The starting design was a nanobody of 113 residues modelled against acyl-[acyl-carrier-protein]--UDP-N-acetylglucosamine O-acyltransferase from the spotted fever group, or possibly one domain of it. Every structure and outcome below reflects how a prediction model saw the interface, and none came from the laboratory. Residues are numbered sequentially along each chain, not by an antibody scheme.

Target sequence: MKFGFFEKIHAFFKTAKYNSCYEQKRDLIKLKNKSSKEIDQIKTDIKNIKAAIKKIEASVEEIKQLNDYISLAIVSLKDKYFNIKDFEKDLFWKNWQENFEDLNKVTPYF

Starting nanobody sequence: DVQLVESGGGLVQPGGSLRLSCAASESIADIYLLAWYRQGPGEQRELVAVISSLNNSIYADSVKGRFTISRDNAKNMVYLLMSNLRPEDTAVYYCNRLYGTPWGQGTQVTVSS

Here is the predicted structure of the unmutated complex.
Amino acid sequence: MKFGFFEKIHAFFKTAKYNSCYEQKRDLIKLKNKSSKEIDQIKTDIKNIKAAIKKIEASVEEIKQLNDYISLAIVSLKDKYFNIKDFEKDLFWKNWQENFEDLNKVTPYF
Amino acid sequence: DVQLVESGGGLVQPGGSLRLSCAASESIADIYLLAWYRQGPGEQRELVAVISSLNNSIYADSVKGRFTISRDNAKNMVYLLMSNLRPEDTAVYYCNRLYGTPWGQGTQVTVSS
């Protein structure tokens, strides 16, 4: 009367302490899983941003190549249909060449 | 202003090859359009070839398929490789920025048997 009463009280406190530890462990696991999901989303967002940057860089290069082809086509047409001597001091062509030199120096906004 | 000095001209037989060189006094890396011109006896100076800083090039119809313009920004050099030369290619050859001044001395190319 005895040994069973004190055993029941001790078992009750042991079970209550165990349940509190279990609840704390469960809550920490939930927090870890939430944090892991958030980190995975951030990693996915970074991957998507890097892909978008690469597409922008490719588009800038395509624009530079197009401007180059247009400039060379204009030179070829003027050489074919105009006296080239008339353009030796032509301010228009000097400014055009300088503008393309400036365009080739454009570094994407970094 | 960039000074450009032409060299490599000479006497060559029809069907021969020659490589002209153009040495720049300053960096050519930022020069967008570089060109070779030529002036034959009693003729006006004419554009032969143009090269961009992106290494795309155009040629006069009379030399297309026979001449190759190139540039080496590291060495500050522009080149004109001339192949299958003809007597009508005889001229003084000049290197410059497209529509640039002043002109150098040029280099004489003579194609004759």

The nanobody lay across a largely helical surface. Its CDR1 and CDR3 met the stretch from target F87 to K105, where binder R97 formed a salt bridge with target E101. Its CDR2 followed the helix bearing target D68, L72 and V75, and framework residues reached target D79 and N83. This design served as the first lead.

The first mutant combined Y32R in CDR1 with L54S in CDR2. Y32 had hydrogen-bonded to target D68, packed against D68, S71, F100 and E101, and made a backbone hydrogen bond with E101, while L54 had rested on target K64, Q65 and D68. For this mutant, the predicted affinity declined. The model could not place it reliably. Lost nonpolar packing was a possible cause, but the two mutations could not be separated.

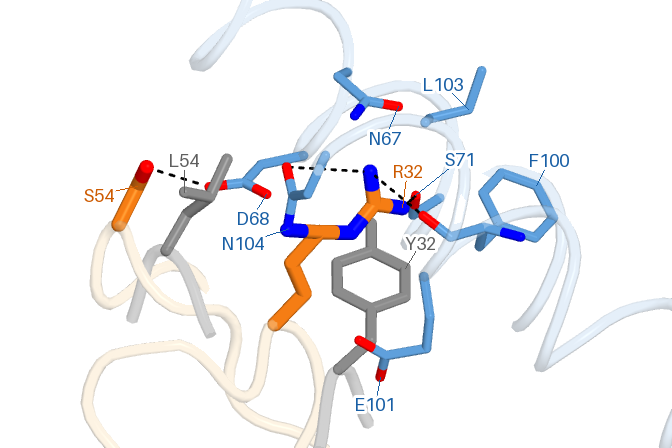
Y32R and L54S near target D68, S71, F100 and E101, with old side chains in gray, new ones in orange and target residues in blue. In every panel, a dashed line is a polar contact in that particular model; the text follows the consensus of the predictions, so the two can differ.

Y32M was then made alone, removing the ring that lay between target D68 and F100. Judged against the current lead, it conferred diminished predicted binding. No dependable pose emerged. Methionine cannot reproduce the hydroxyl's hydrogen bond, which may have mattered with the rest of the interface as it then stood.

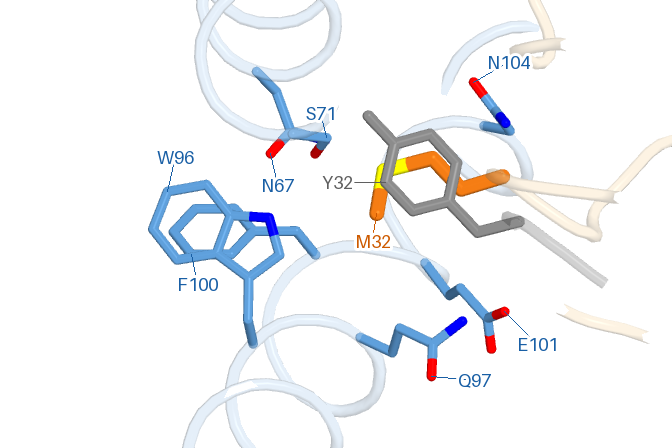
Y32M beside target S71, Q97, F100 and E101.

Another mutant carried L33W in CDR1 with S52K and I58L in CDR2. The L33 backbone had hydrogen-bonded to target Q97, S52 had hydrogen-bonded to target D68, and I58 had packed on target L72, V75 and S76. When these mutations were introduced, the model predicted looser binding. The pose was uncertain; tryptophan and lysine may have crowded sites that had held smaller residues.

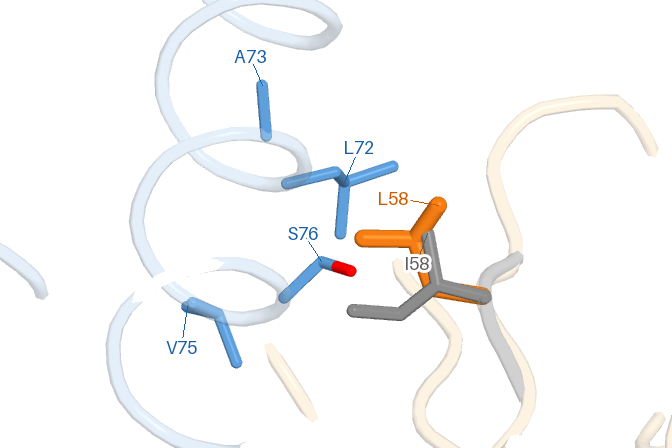
I58L near target L72, V75 and S76, with the mutant laid onto the earlier design's pose.

D30Y, I58Y and Y99W altered each CDR at once. D30 had touched target K105, I58 had lain on the helix around target V75, and Y99 had packed against target F87 and W93. According to the model, this combination likely enhanced binding. Y30 reached target N104 as well as K105, and W99 packed on W93. Y58 covered target V75, S76 and D79 and hydrogen-bonded to D79. Tyrosine plausibly suited this boundary between nonpolar and acidic surface, although no single mutation could be credited. The mutant became the current lead.

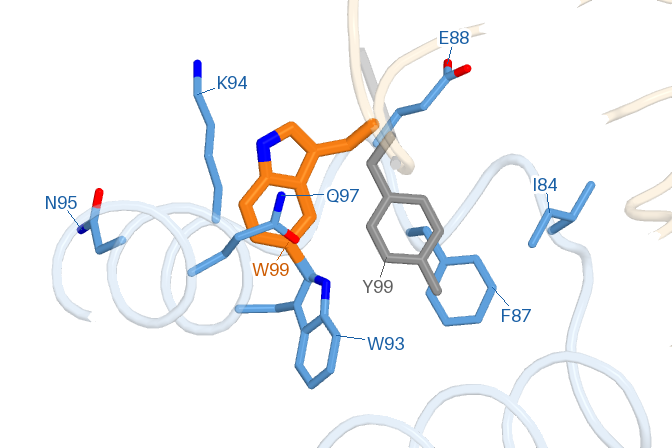
Y99W among target F87, E88, W93, K94 and Q97.

L33G removed a CDR1 side chain that now packed against target Q97. Introduced into the current lead, it produced a loss in predicted binding. The model settled on no clear arrangement. Glycine offers no side-chain packing and frees the backbone, so the loop may have lost support.

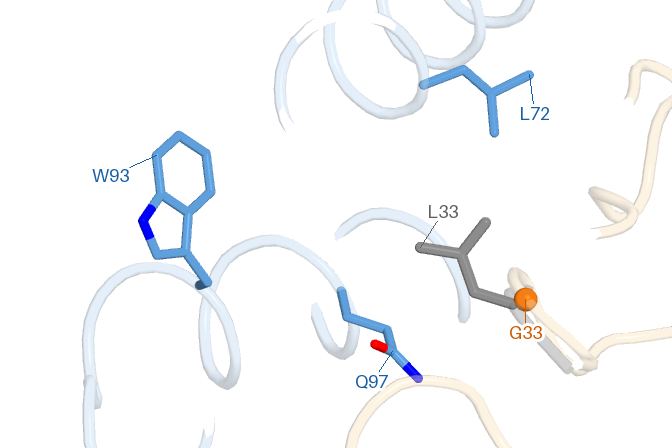
L33G near target L72, W93 and Q97.

Y30K, Y58L and W99M replaced the aromatic residues lying, respectively, on target N104 and K105, on V75, S76 and D79, and on W93. With the binder carrying these mutations, its affinity was expected to fall. Its placement was unreliable. The loss of broad ring surfaces was a plausible cause, as was a lysine introduced beside target K105.

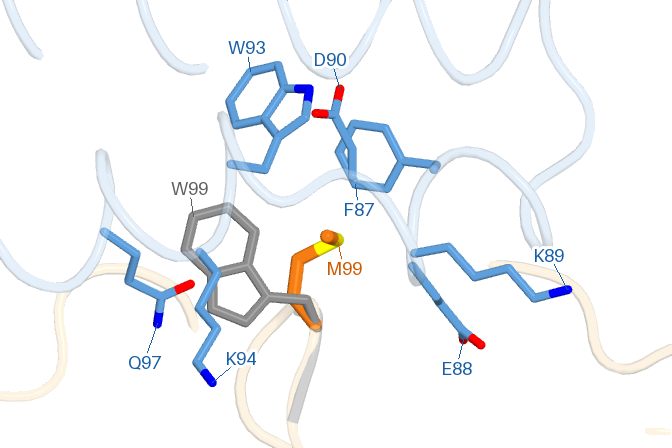
W99M near target F87, W93, K94 and Q97.

L33F was paired with Y58L, changing the leucine against target Q97 and the tyrosine bonded to target D79. For this mutant, the computed affinity declined sharply. No trustworthy pose was found. Leucine could not have kept the bond to D79, and phenylalanine may have fitted poorly at position 33.

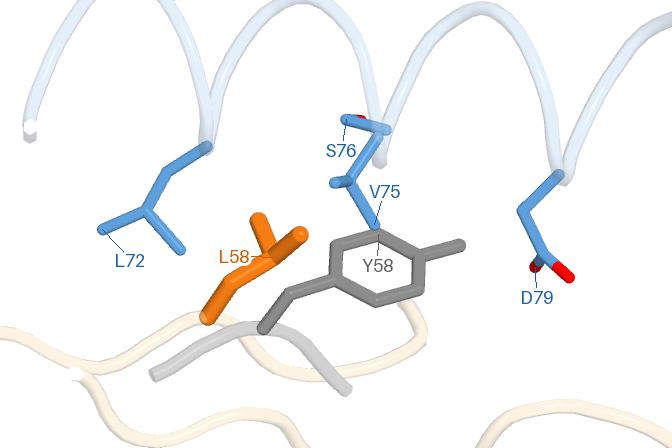
Y58L beside target L72, V75, S76 and D79.

S52G and Y58H together altered the CDR2 side chains that hydrogen-bonded to target D68 and D79. Judged against the current lead, they conferred greatly diminished binding in the prediction. The complex remained poorly defined. Glycine lacks the serine hydroxyl and histidine is shorter than tyrosine, so both attachments to the helix may have weakened.

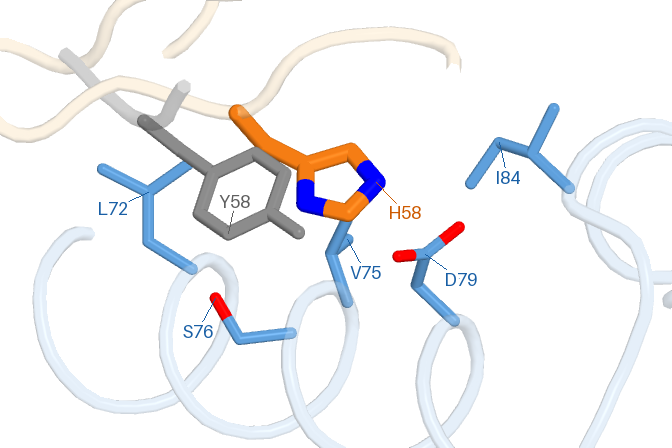
Y58H near target V75, S76 and D79.

Y32M was tried again, now alongside Y30, Y58 and W99. In this setting Y32 had hydrogen-bonded to target D68 and S71 and packed on them and on Q97, F100 and E101. When methionine was introduced, the model predicted tighter binding. M32 left D68 and S71 for target W93 and W96, while keeping Q97, F100, E101 and the backbone bond to E101. Binder Y30 gained packing on target E101 and a backbone bond to N104, and binder W99 bonded to the backbone of target F87. Binder Q44 lost its bond to target N83, and binder L54 left target K64.

A flexible, nonpolar side chain appeared to suit this aromatic patch. Since the same mutation had set back the starting design, it probably depended on the new aromatic residues holding the nanobody in place. M32 was carried forward.

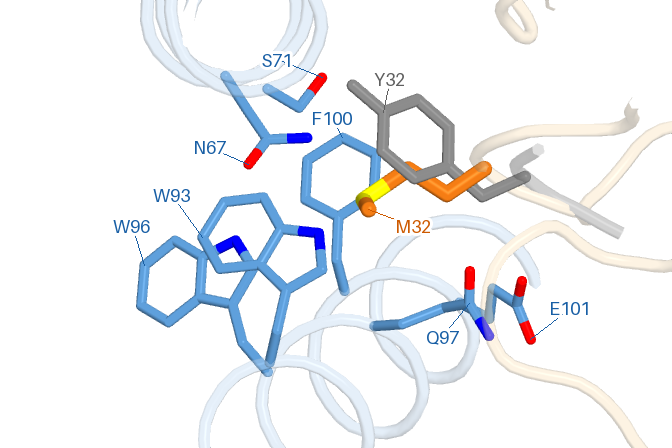
Y32M among target W93, W96, Q97, F100 and E101.

Y58R exchanged the ring lying on target V75, S76 and D79 for a long, positively charged side chain. According to the model, it likely diminished binding. R58 packed only on target L72 and formed no salt bridge with D79. Binder L47 also lost target D79, and binder W99 lost target K94 and its bond to F87. Opposite charge evidently could not replace the fit of the tyrosine, whose removal seemed to disturb distant contacts.

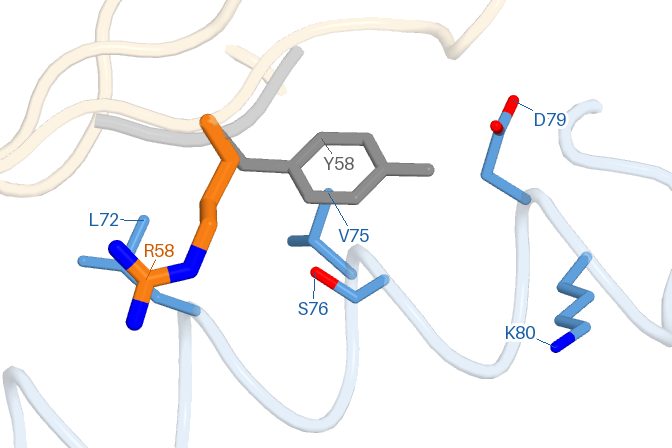
Y58R near target L72, V75, D79 and K80.

L54G was combined with W99Y, a return to the starting residue. L54 had packed on target Q65 and D68, while W99 had touched target F87, E88, W93, K94 and Q97 and bonded to the F87 backbone. Introduced into the current lead, the pair produced a gain in predicted binding. The G54 backbone hydrogen-bonded to target D68. Y99 hydrogen-bonded to target K78, made a backbone bond with Q97, and packed on F87, D90, W93, K94 and Q97. Binder L47 and Y58 gained target F87 and K80, respectively, while binder W103 lost target E88.

Glycine may have let CDR2 approach D68 more closely, and tyrosine offered a hydroxyl to K78 while preserving aromatic packing. Their separate contributions were unknown, and both passed into the current lead.

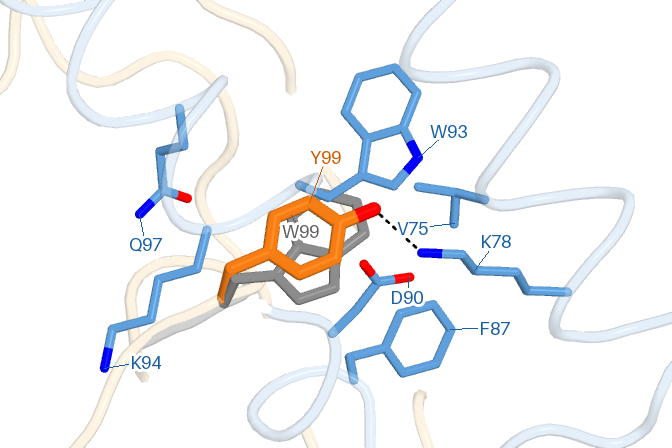
W99Y among target K78, F87, D90, W93, K94 and Q97.

R97K changed the CDR3 arginine that packed on target Q97 and formed the salt bridge with target E101. With lysine there, the binder's affinity was expected to fall steeply. K97 made no persistent contact with the target. CDR1 also shifted: binder Y30 lost its contacts with target E101 and K105 and its bond to N104, the backbones of binder Y30 and M32 bonded to target Q97, and binder L33 met target S71. Charge alone was apparently insufficient, and the reach and broad guanidinium group of arginine probably helped position the neighboring loop.

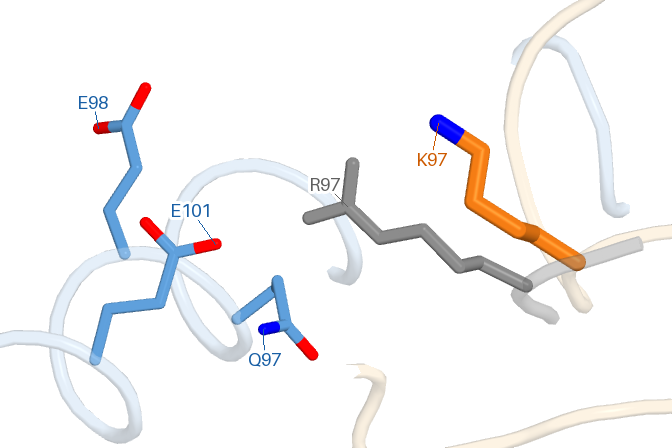
R97K near target Q97, E98 and E101.

Y30H was made together with V50L in CDR2. Y30 had lain across target E101, N104 and K105, with a backbone bond to N104, and V50 had packed on target L72. For this mutant, the predicted affinity declined markedly. The model gave no reliable placement. A smaller ring may have covered the helix less well, or leucine may have crowded L72.

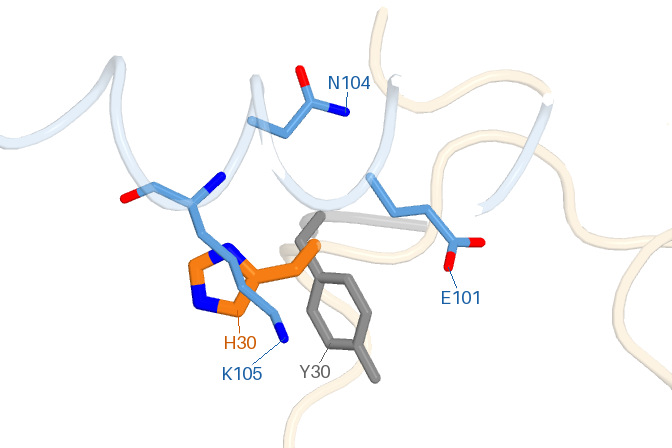
Y30H beside target E101, N104 and K105.

L33N and N56V replaced a leucine that now packed on target L72 and a CDR2 asparagine that hydrogen-bonded to target D68. Judged against the current lead, they conferred much weaker modelled binding. The pose was again doubtful. Each mutation plausibly mismatched its site, setting a polar amide against leucine and a nonpolar valine against aspartate.

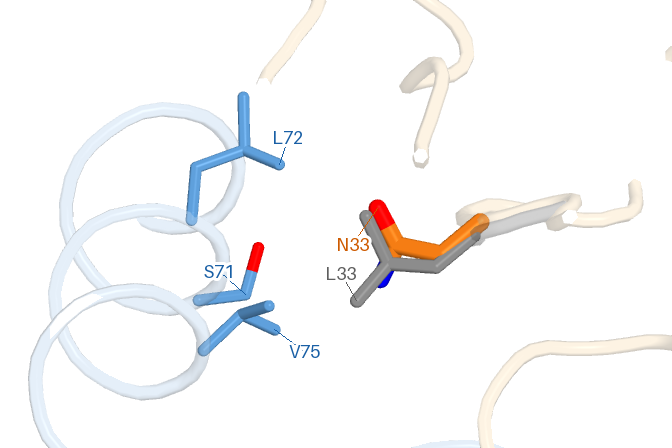
L33N near target S71, L72 and V75, with the mutant laid onto the earlier design's pose.

L33W, Y59R and R97Y followed. L33 had rested on target L72, Y59 in CDR2 had only grazed target K80, and R97 had paired with target E101. When these mutations were introduced, the model predicted far looser binding. No convincing complex formed. Tyrosine could not supply the salt bridge, though added bulk at position 33 or a positive charge near K80 may also have contributed.

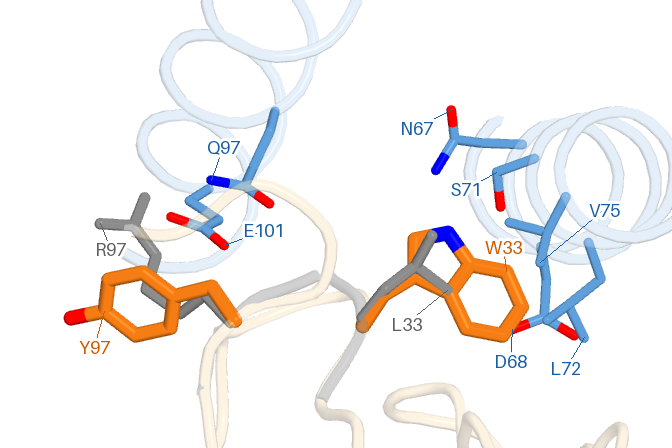
L33W and R97Y near target S71, L72, Q97 and E101, with the mutant overlaid on the earlier design's pose.

Y30G, M32R and Y58I changed the tyrosine along target E101, N104 and K105, the methionine against target W96 and F100, and the tyrosine bonded to target D79. According to the model, they likely diminished binding severely. The nanobody's position was unresolved. Removing both rings while placing a charge in an aromatic patch probably weakened several anchors at once.

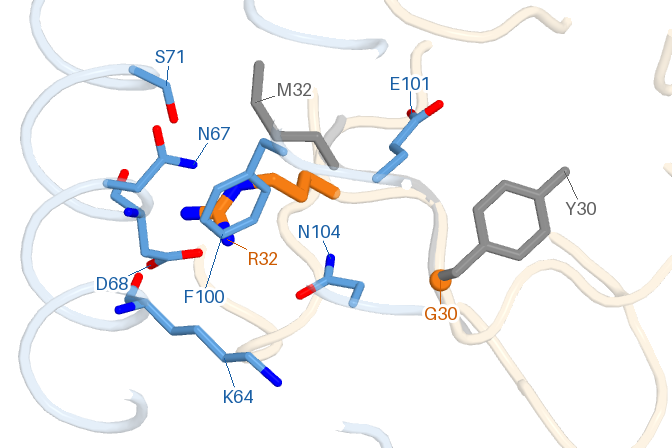
M32R and Y30G near target D68, S71, F100, E101 and N104, with the mutant laid onto the earlier design's pose.

The best design overall was therefore the lead that had acquired L54G and W99Y. It differed from the start by D30Y, Y32M, L54G and I58Y. Its predicted binding was far better than that of the starting design, although the model had only moderate confidence in the interface.

Final nanobody sequence: DVQLVESGGGLVQPGGSLRLSCAASESIAYIMLLAWYRQGPGEQRELVAVISSGNNSYYADSVKGRFTISRDNAKNMVYLLMSNLRPEDTAVYYCNRLYGTPWGQGTQVTVSS

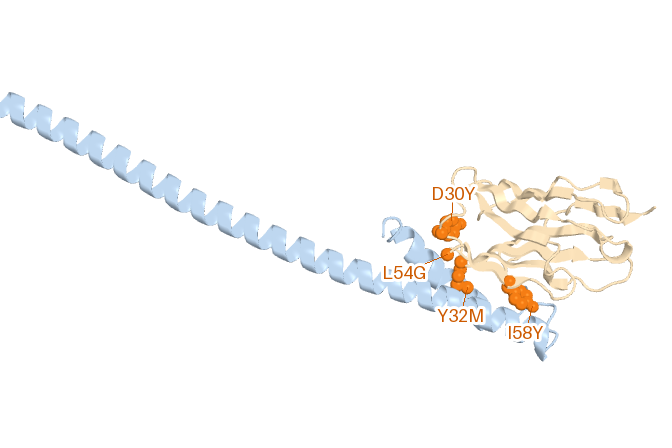
The whole final complex, with the target in pale blue, the binder in pale orange and side chains that differ from the start as orange spheres.

Taken together, the predictions favored a binder anchored on both helical stretches of this site. Single mutations gave the clearest evidence: arginine at binder position 97 against target E101, tyrosine at 58 spanning target V75 to K80 and bonding to D79, and leucine at 33, finally beside target L72. Methionine at 32 suited target W96 and F100, but only in an already improved background. Combined mutations gave less direct support for tyrosine at 30 along target N104 and K105, tyrosine at 99 between target K78, F87 and W93, and small or polar residues at 52, 54 and 56 offering hydrogen bonds to target D68. The predictions disfavored lysine at 97, arginine at 58 and glycine at 33, and every mutant with an aromatic residue at 33 also fared worse. Near this target's acidic residues, shape and hydrogen-bond geometry appeared to matter more than simply supplying a positive charge.